Designing a nanobody against tissue alpha-L-fucosidase

The surface this nanobody covers on tissue alpha-L-fucosidase is built from short helices, the loops around them and the edge of a strand. It mixes exposed aromatic and aliphatic side chains with several glutamates. Nothing here has been tested at the bench, and the structures and changes in binding all come from computation.

The target sequence, which may represent one domain of the enzyme, is: MMPDLAFLAEFHCVCSLQELVQTVSLGGNYLLNIGPTKDGLIVPIFQERLLALGKWLSINGEAIYASKPWRVQWEKNTTSVWYTSKGSAVYAIFLHWPENGVLNLESPITTSTTKILMLGIQGDLKWSTDPDKGLLISLPQLPPSAVPAEFAWTIKLTGVK

The starting nanobody is: EVQLVESGGGLVRAGGSLRLSCAASLRTDTLMITRAGWFRQDPGKEREFVAAISWFGGSTSYPDSVKGRFTISKDNARNAVYLQMNNLKPEDTAVYYCAVKVLDRGDARFLPYWGQGTQVTVSS

Residues are numbered sequentially along each chain, not by an antibody scheme. In the starting model, the binder's framework residues F39, F49 and W114 cover the target's helix bearing A6, F7 and F11. R35 in CDR1 forms salt bridges with target E10 and E150, while CDR2 reaches target T79, S80 and E150. CDR3 lies along the target's helix from E19 to L26. Each trial mutates the parent, meaning the best design so far, and is compared with it.

Trial 1 makes S54A in CDR2, which is predicted to be neutral. Alanine rests against target E150 just as serine does, and binder A52 picks up a contact with target E10. The serine hydroxyl appears dispensable, but removing it brings no advantage, so the parent is kept.

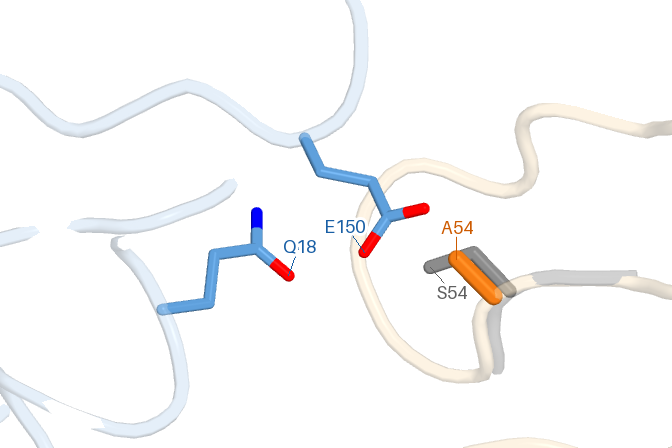
S54A beside target Q18 and E150, with the old side chain in gray, the new one in orange and target residues in blue. In every panel, a dashed line is a polar contact in that particular model; some don't hold up in repeat predictions, and the text doesn't count them.

Trial 2 introduces R105K in CDR3, and the design scores level with the parent. Both side chains lie against target L26 and W74, while binder F56 loses touch with target T79. Arginine and lysine each carry their charge on a long hydrocarbon stem, which probably lets either serve on this nonpolar patch. The mutation is not retained.

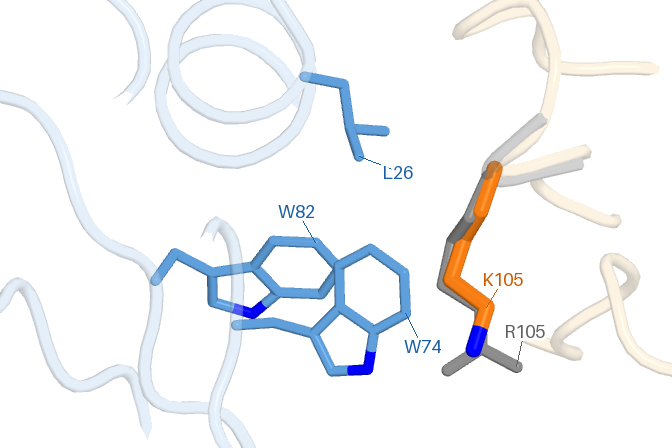
R105K with target L26, W74 and W82.

In trial 3, R105K/D107R leaves the modelled interface about as good as before. K105 now reaches target W82 as well as L26 and W74, and binder L103 also meets W82. Position 107 has no lasting contact with the target as either aspartate or arginine, which may be why reversing its charge is tolerated. The parent is unchanged.

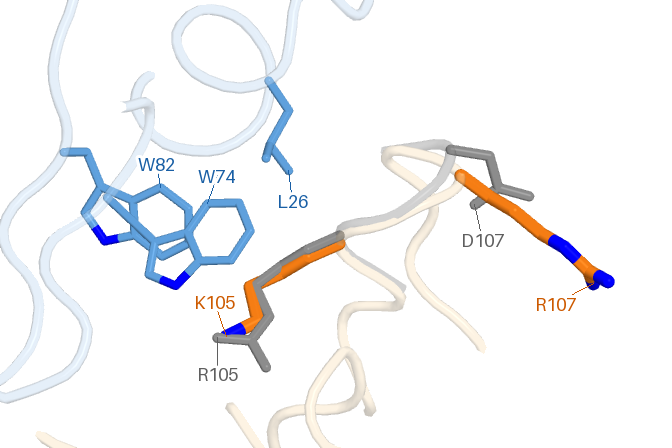
R105K/D107R, shown with target L26, W74 and W82.

Trial 4 makes A52P in CDR2, and the modelled interface improves. The alanine only grazes target E10 and F11, and the proline holds no steady contact in this model. In the framework, F49 takes up a contact with target F11 as F39 gives one up. These contacts do not explain the gain, although proline restricts the backbone and might help set the shape of the loop. A52P becomes part of the parent.

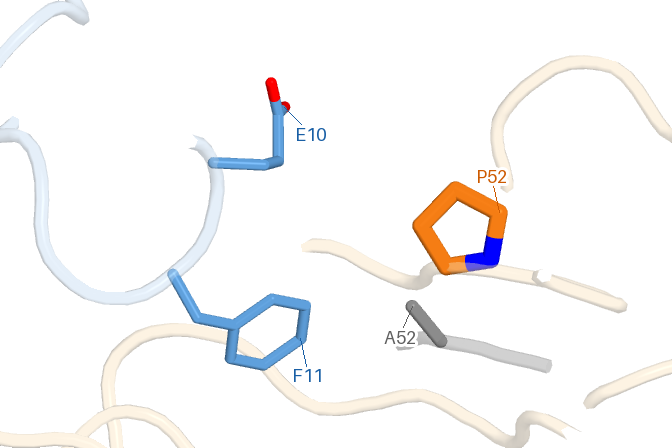
A52P near target E10 and F11.

With T60V/F110L, trial 5 scores far below the parent. Binder T60 has no regular partner on the target, whereas F110 in CDR3 lies against target V14 and E19. The variant cannot be placed reliably on the target, so there are no new contacts to read. Loss of the aromatic ring is a plausible cause, but this pair cannot separate it from T60V, and both are dropped.

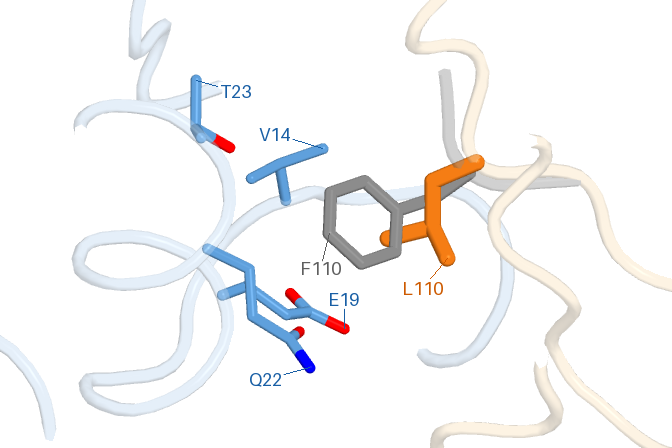
F110L with target V14, E19, Q22 and T23, the variant laid onto the parent's pose.

Trial 6 tests A108K in CDR3, which is predicted to be deleterious. Lysine keeps alanine's contact with target L26 and adds a hydrogen bond to that residue's backbone. An extra hydrogen bond need not be a net gain: holding a flexible, charged side chain against a leucine may cost more in lost hydration and freedom than the bond repays. Alanine stays.

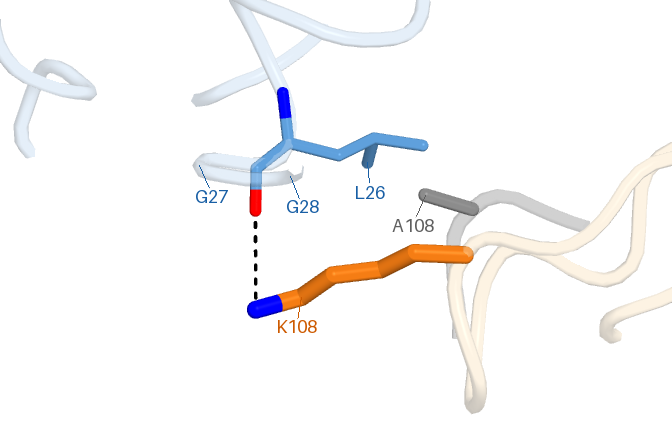
A108K beside target L26, G27 and G28.

Trial 7 combines S54V/R105K, and the result is expected to be a stronger binder. In the current parent, S54 hydrogen-bonds to target Q18 and touches E150. Valine keeps the E150 contact but cannot make the side-chain hydrogen bond, and Q18 instead bonds to the backbone of binder F56. K105 covers the same target residues as arginine, L26, W74 and W82. The earlier neutrality of R105K hints that valine matters, but S54V is not tested alone, so the gain belongs to the pair. Both are carried forward.

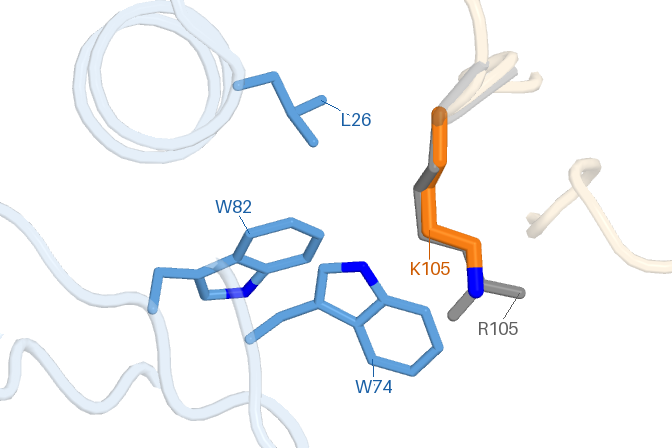
R105K against target L26, W74 and W82.

P112V, in trial 8, is predicted to make little difference. This CDR3 proline contacts target F11 and H12, and valine retains only F11. Binder F49 also loses its contacts with target E10 and F11. A small nonpolar side chain seems sufficient at position 112, and the H12 contact appears expendable. With nothing gained, proline remains.

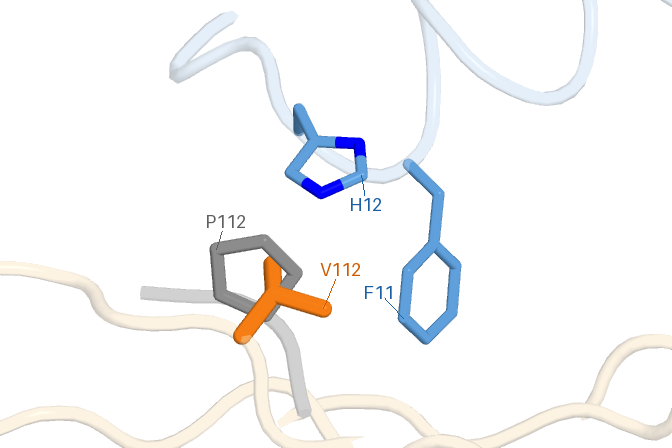
P112V with target F11 and H12.

Trial 9 makes V100R/P112N, and the modelled interface deteriorates. Binder position 100 merely brushes target F11 before and after. N112 keeps F11 and loses H12, and framework W114 comes away from target F7. Since P112V gives up H12 without penalty, the likelier problems are the polar groups brought near F11 or the lost aromatic contact. Neither mutation can be singled out, and neither is kept.

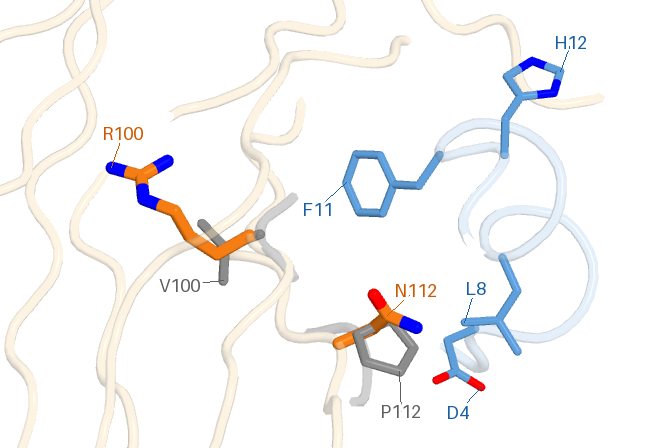
V100R/P112N, shown with target D4, L8, F11 and H12.

Trial 10 places G57W in CDR2, giving what is expected to be a much weaker binder. Glycine sits at the fringe of target L95, H96 and A149. Tryptophan presses against Q18, L95, E150 and F151 and hydrogen-bonds to the backbone of L95. However, binder R35 loses its salt bridge with target E150, and the backbone of binder F56 loses its bond to Q18. The large ring appears to win its contacts by displacing more useful ones, and it is rejected.

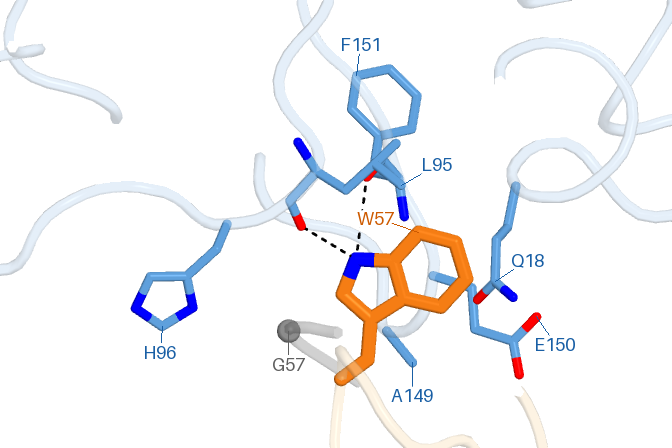
G57W among target Q18, L95, H96, A149, E150 and F151.

In trial 11, F56W/A108I scores above the parent. W56 preserves the phenylalanine's contacts with target T79, S80 and L95, along with the backbone hydrogen bond to Q18. I108 keeps target L26 and extends to T23. The broader ring may cover its patch more fully, and isoleucine adds nonpolar surface without the charge that lysine brought to this position. Their separate contributions are unknown, and both enter the parent.

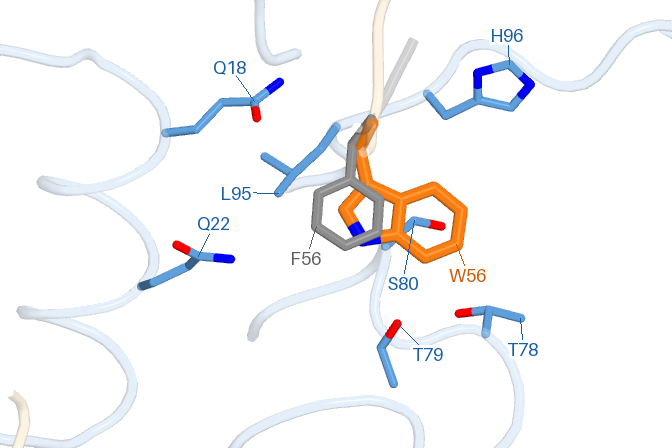
F56W with target Q18, T79, S80, L95 and their neighbours.

Trial 12, R35P/F110Y, is predicted to be strongly deleterious. In the parent, R35 forms salt bridges with target E10 and E150 and a hydrogen bond to the E10 backbone, while F110 rests on target E19. No dependable binding arrangement emerges for the variant. Proline cannot supply arginine's polar interactions, and tyrosine adds a hydroxyl that must be accommodated. Either could be responsible, and the pair is discarded.

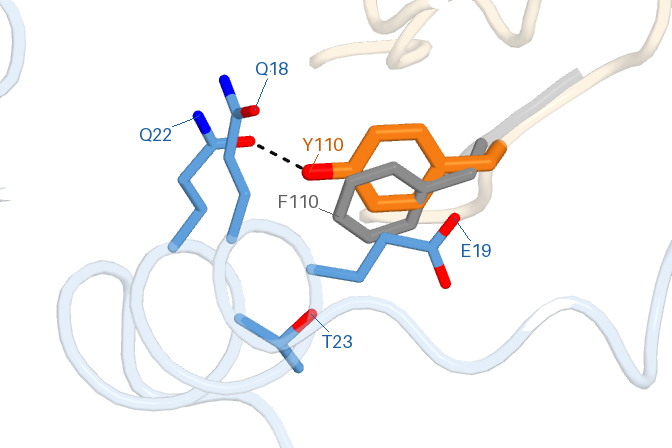
F110Y beside target Q18, E19, Q22 and T23.

Trial 13 makes A36S/F110V, and the modelled interface deteriorates sharply. Binder A36 is only in glancing contact with target F11, and the variant again has no well-defined position on the target. Valine is much shorter than phenylalanine and may leave a gap against target E19, though an effect of A36S cannot be excluded. The parent stands.

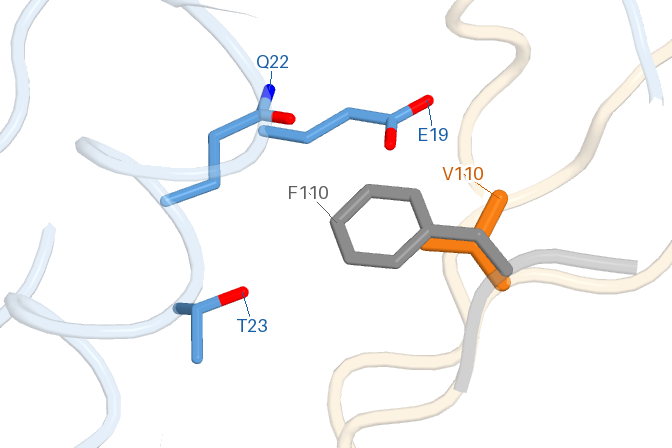
F110V with target E19, Q22 and T23, the variant superimposed on the parent's pose.

V54S/F110L, in trial 14, also falls far below the parent. It restores the original serine beside target E150 and removes the ring beside target E19, and the model finds no convincing complex. Earlier designs dock with S54, so suspicion falls mainly on F110L. Neither mutation is adopted.

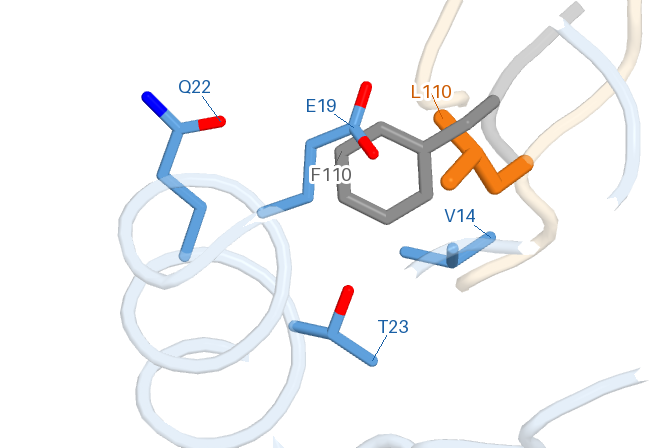
F110L near target V14, E19, Q22 and T23.

Trial 15 tests F110L alone, and a much weaker binder is predicted. The parent's contact with target E19 gives way to an uncertain placement of the whole nanobody. This mutation is therefore enough to account for the losses in trials 5 and 14. Leucine is also hydrophobic, so the size and flat shape of phenylalanine probably matter, either against the target helix or in supporting CDR3. F110 is retained.

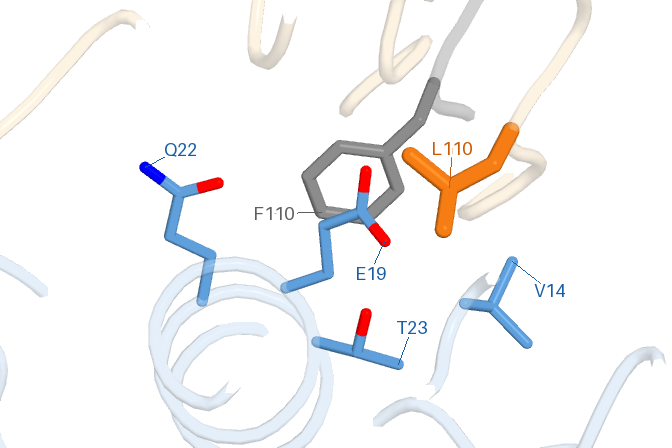
The single mutation F110L with target V14, E19, Q22 and T23.

Trial 16 introduces R35Y/S59L and scores well below the parent, by a wide margin. The nanobody shifts on the target. Y35 meets target L8 and C15 in place of arginine's partners E10 and E150, and L59 contacts F11 and F151 where serine only skirted A149. Binder W114 gains target M1, but P52 loses its contact with target E10, and K101 loses its hydrogen bond to the C13 backbone. The salt bridges may help hold the original orientation, although S59L could also drive the shift. Both mutations are set aside.

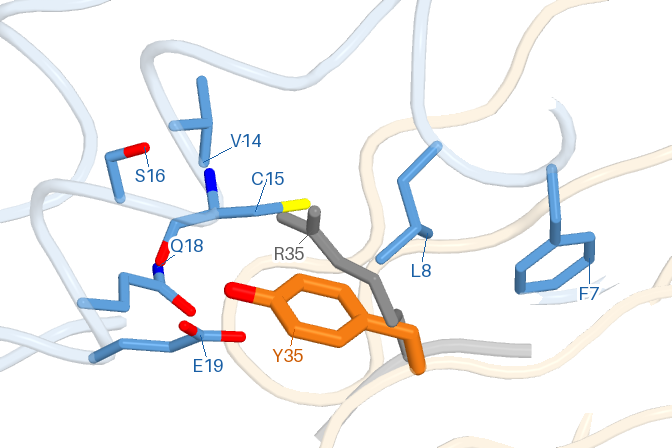
R35Y with target F7, L8, V14, C15, S16, Q18 and E19.

With G57I in trial 17, the modelled interface becomes much poorer. Glycine lies just within reach of target A149, whereas isoleucine contacts E150. The backbone hydrogen bonds from binder W56 to target Q18 and from binder G58 to target A149 disappear, as does the contact of P52 with E10. As with tryptophan, the loop seems to lack room for the side chain or to need a conformation that favors glycine. The mutation is not kept.

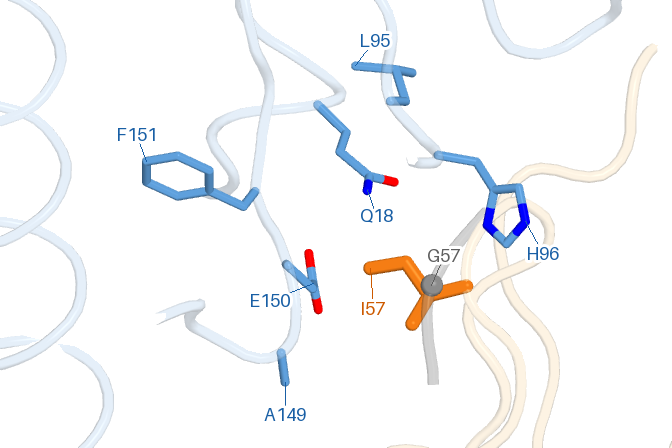
G57I among target Q18, L95, A149, E150 and F151.

Trial 18 makes G57S/I108L, which is predicted to be severely deleterious. The parent has G57 near target A149 and I108 on T23 and L26, but the variant yields no trustworthy pose. Even serine may disturb the glycine's loop, or leucine's different branching may fit the helix poorly. The trial cannot distinguish these, and both are rejected.

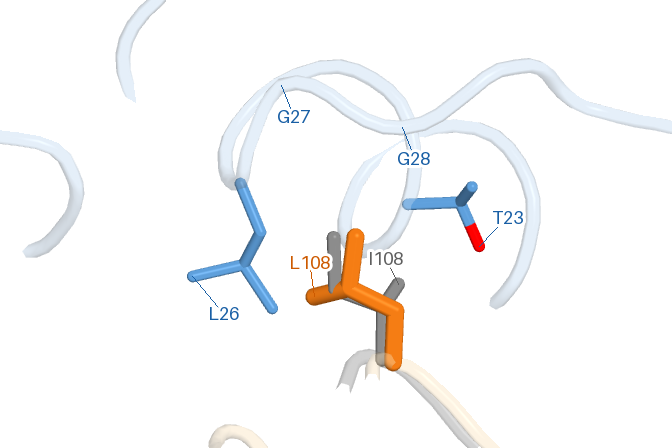
I108L beside target T23, L26, G27 and G28.

The best design is the one from trial 11, carrying A52P/S54V/F56W/R105K/A108I. It scores far above the starting nanobody, although its predicted interface is only moderately certain.

Its sequence is: EVQLVESGGGLVRAGGSLRLSCAASLRTDTLMITRAGWFRQDPGKEREFVAPIVWWGGSTSYPDSVKGRFTISKDNARNAVYLQMNNLKPEDTAVYYCAVKVLDKGDIRFLPYWGQGTQVTVSS

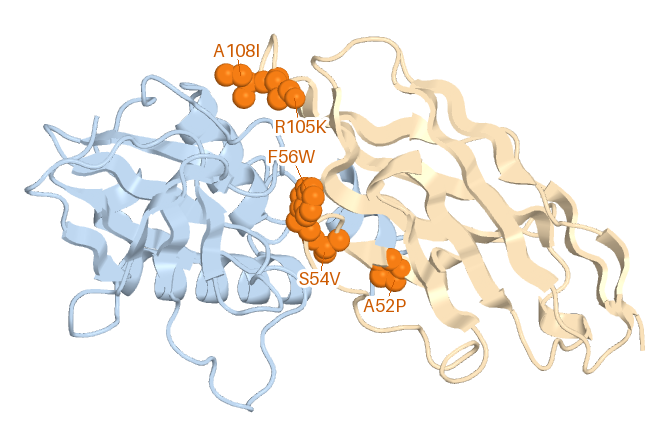
The final complex, with the target in pale blue, the binder in pale orange and side chains that differ from the start as orange spheres.

The predictions favor a binder that covers the target's F7 and F11 with nonpolar side chains, supplied here by F39, F49, A99, P112 and W114, and answers its glutamates with positive charge. Binder R35 pairs with target E10 and E150 despite the nearby target R49, and K101 pairs with E19, though neither is mutated in isolation. Phenylalanine is favored at binder position 110, against E19. Around target L26, W74 and W82, the preferred design offers L103, a branched hydrophobic residue in I108, and a long side chain at 105, where arginine and lysine do about equally well.

In CDR2, the predictions favor proline at 52, valine at 54 and a large aromatic residue at 56, with glycine at 57 so that the neighbouring backbone can bond to target Q18 and A149. They argue against bulk at 57, lysine at 108 and leucine at 110, and, less conclusively, against removing R35 or bringing polar side chains toward target F11. On this surface, a new contact tends to be favored only when the existing salt bridges and backbone hydrogen bonds survive.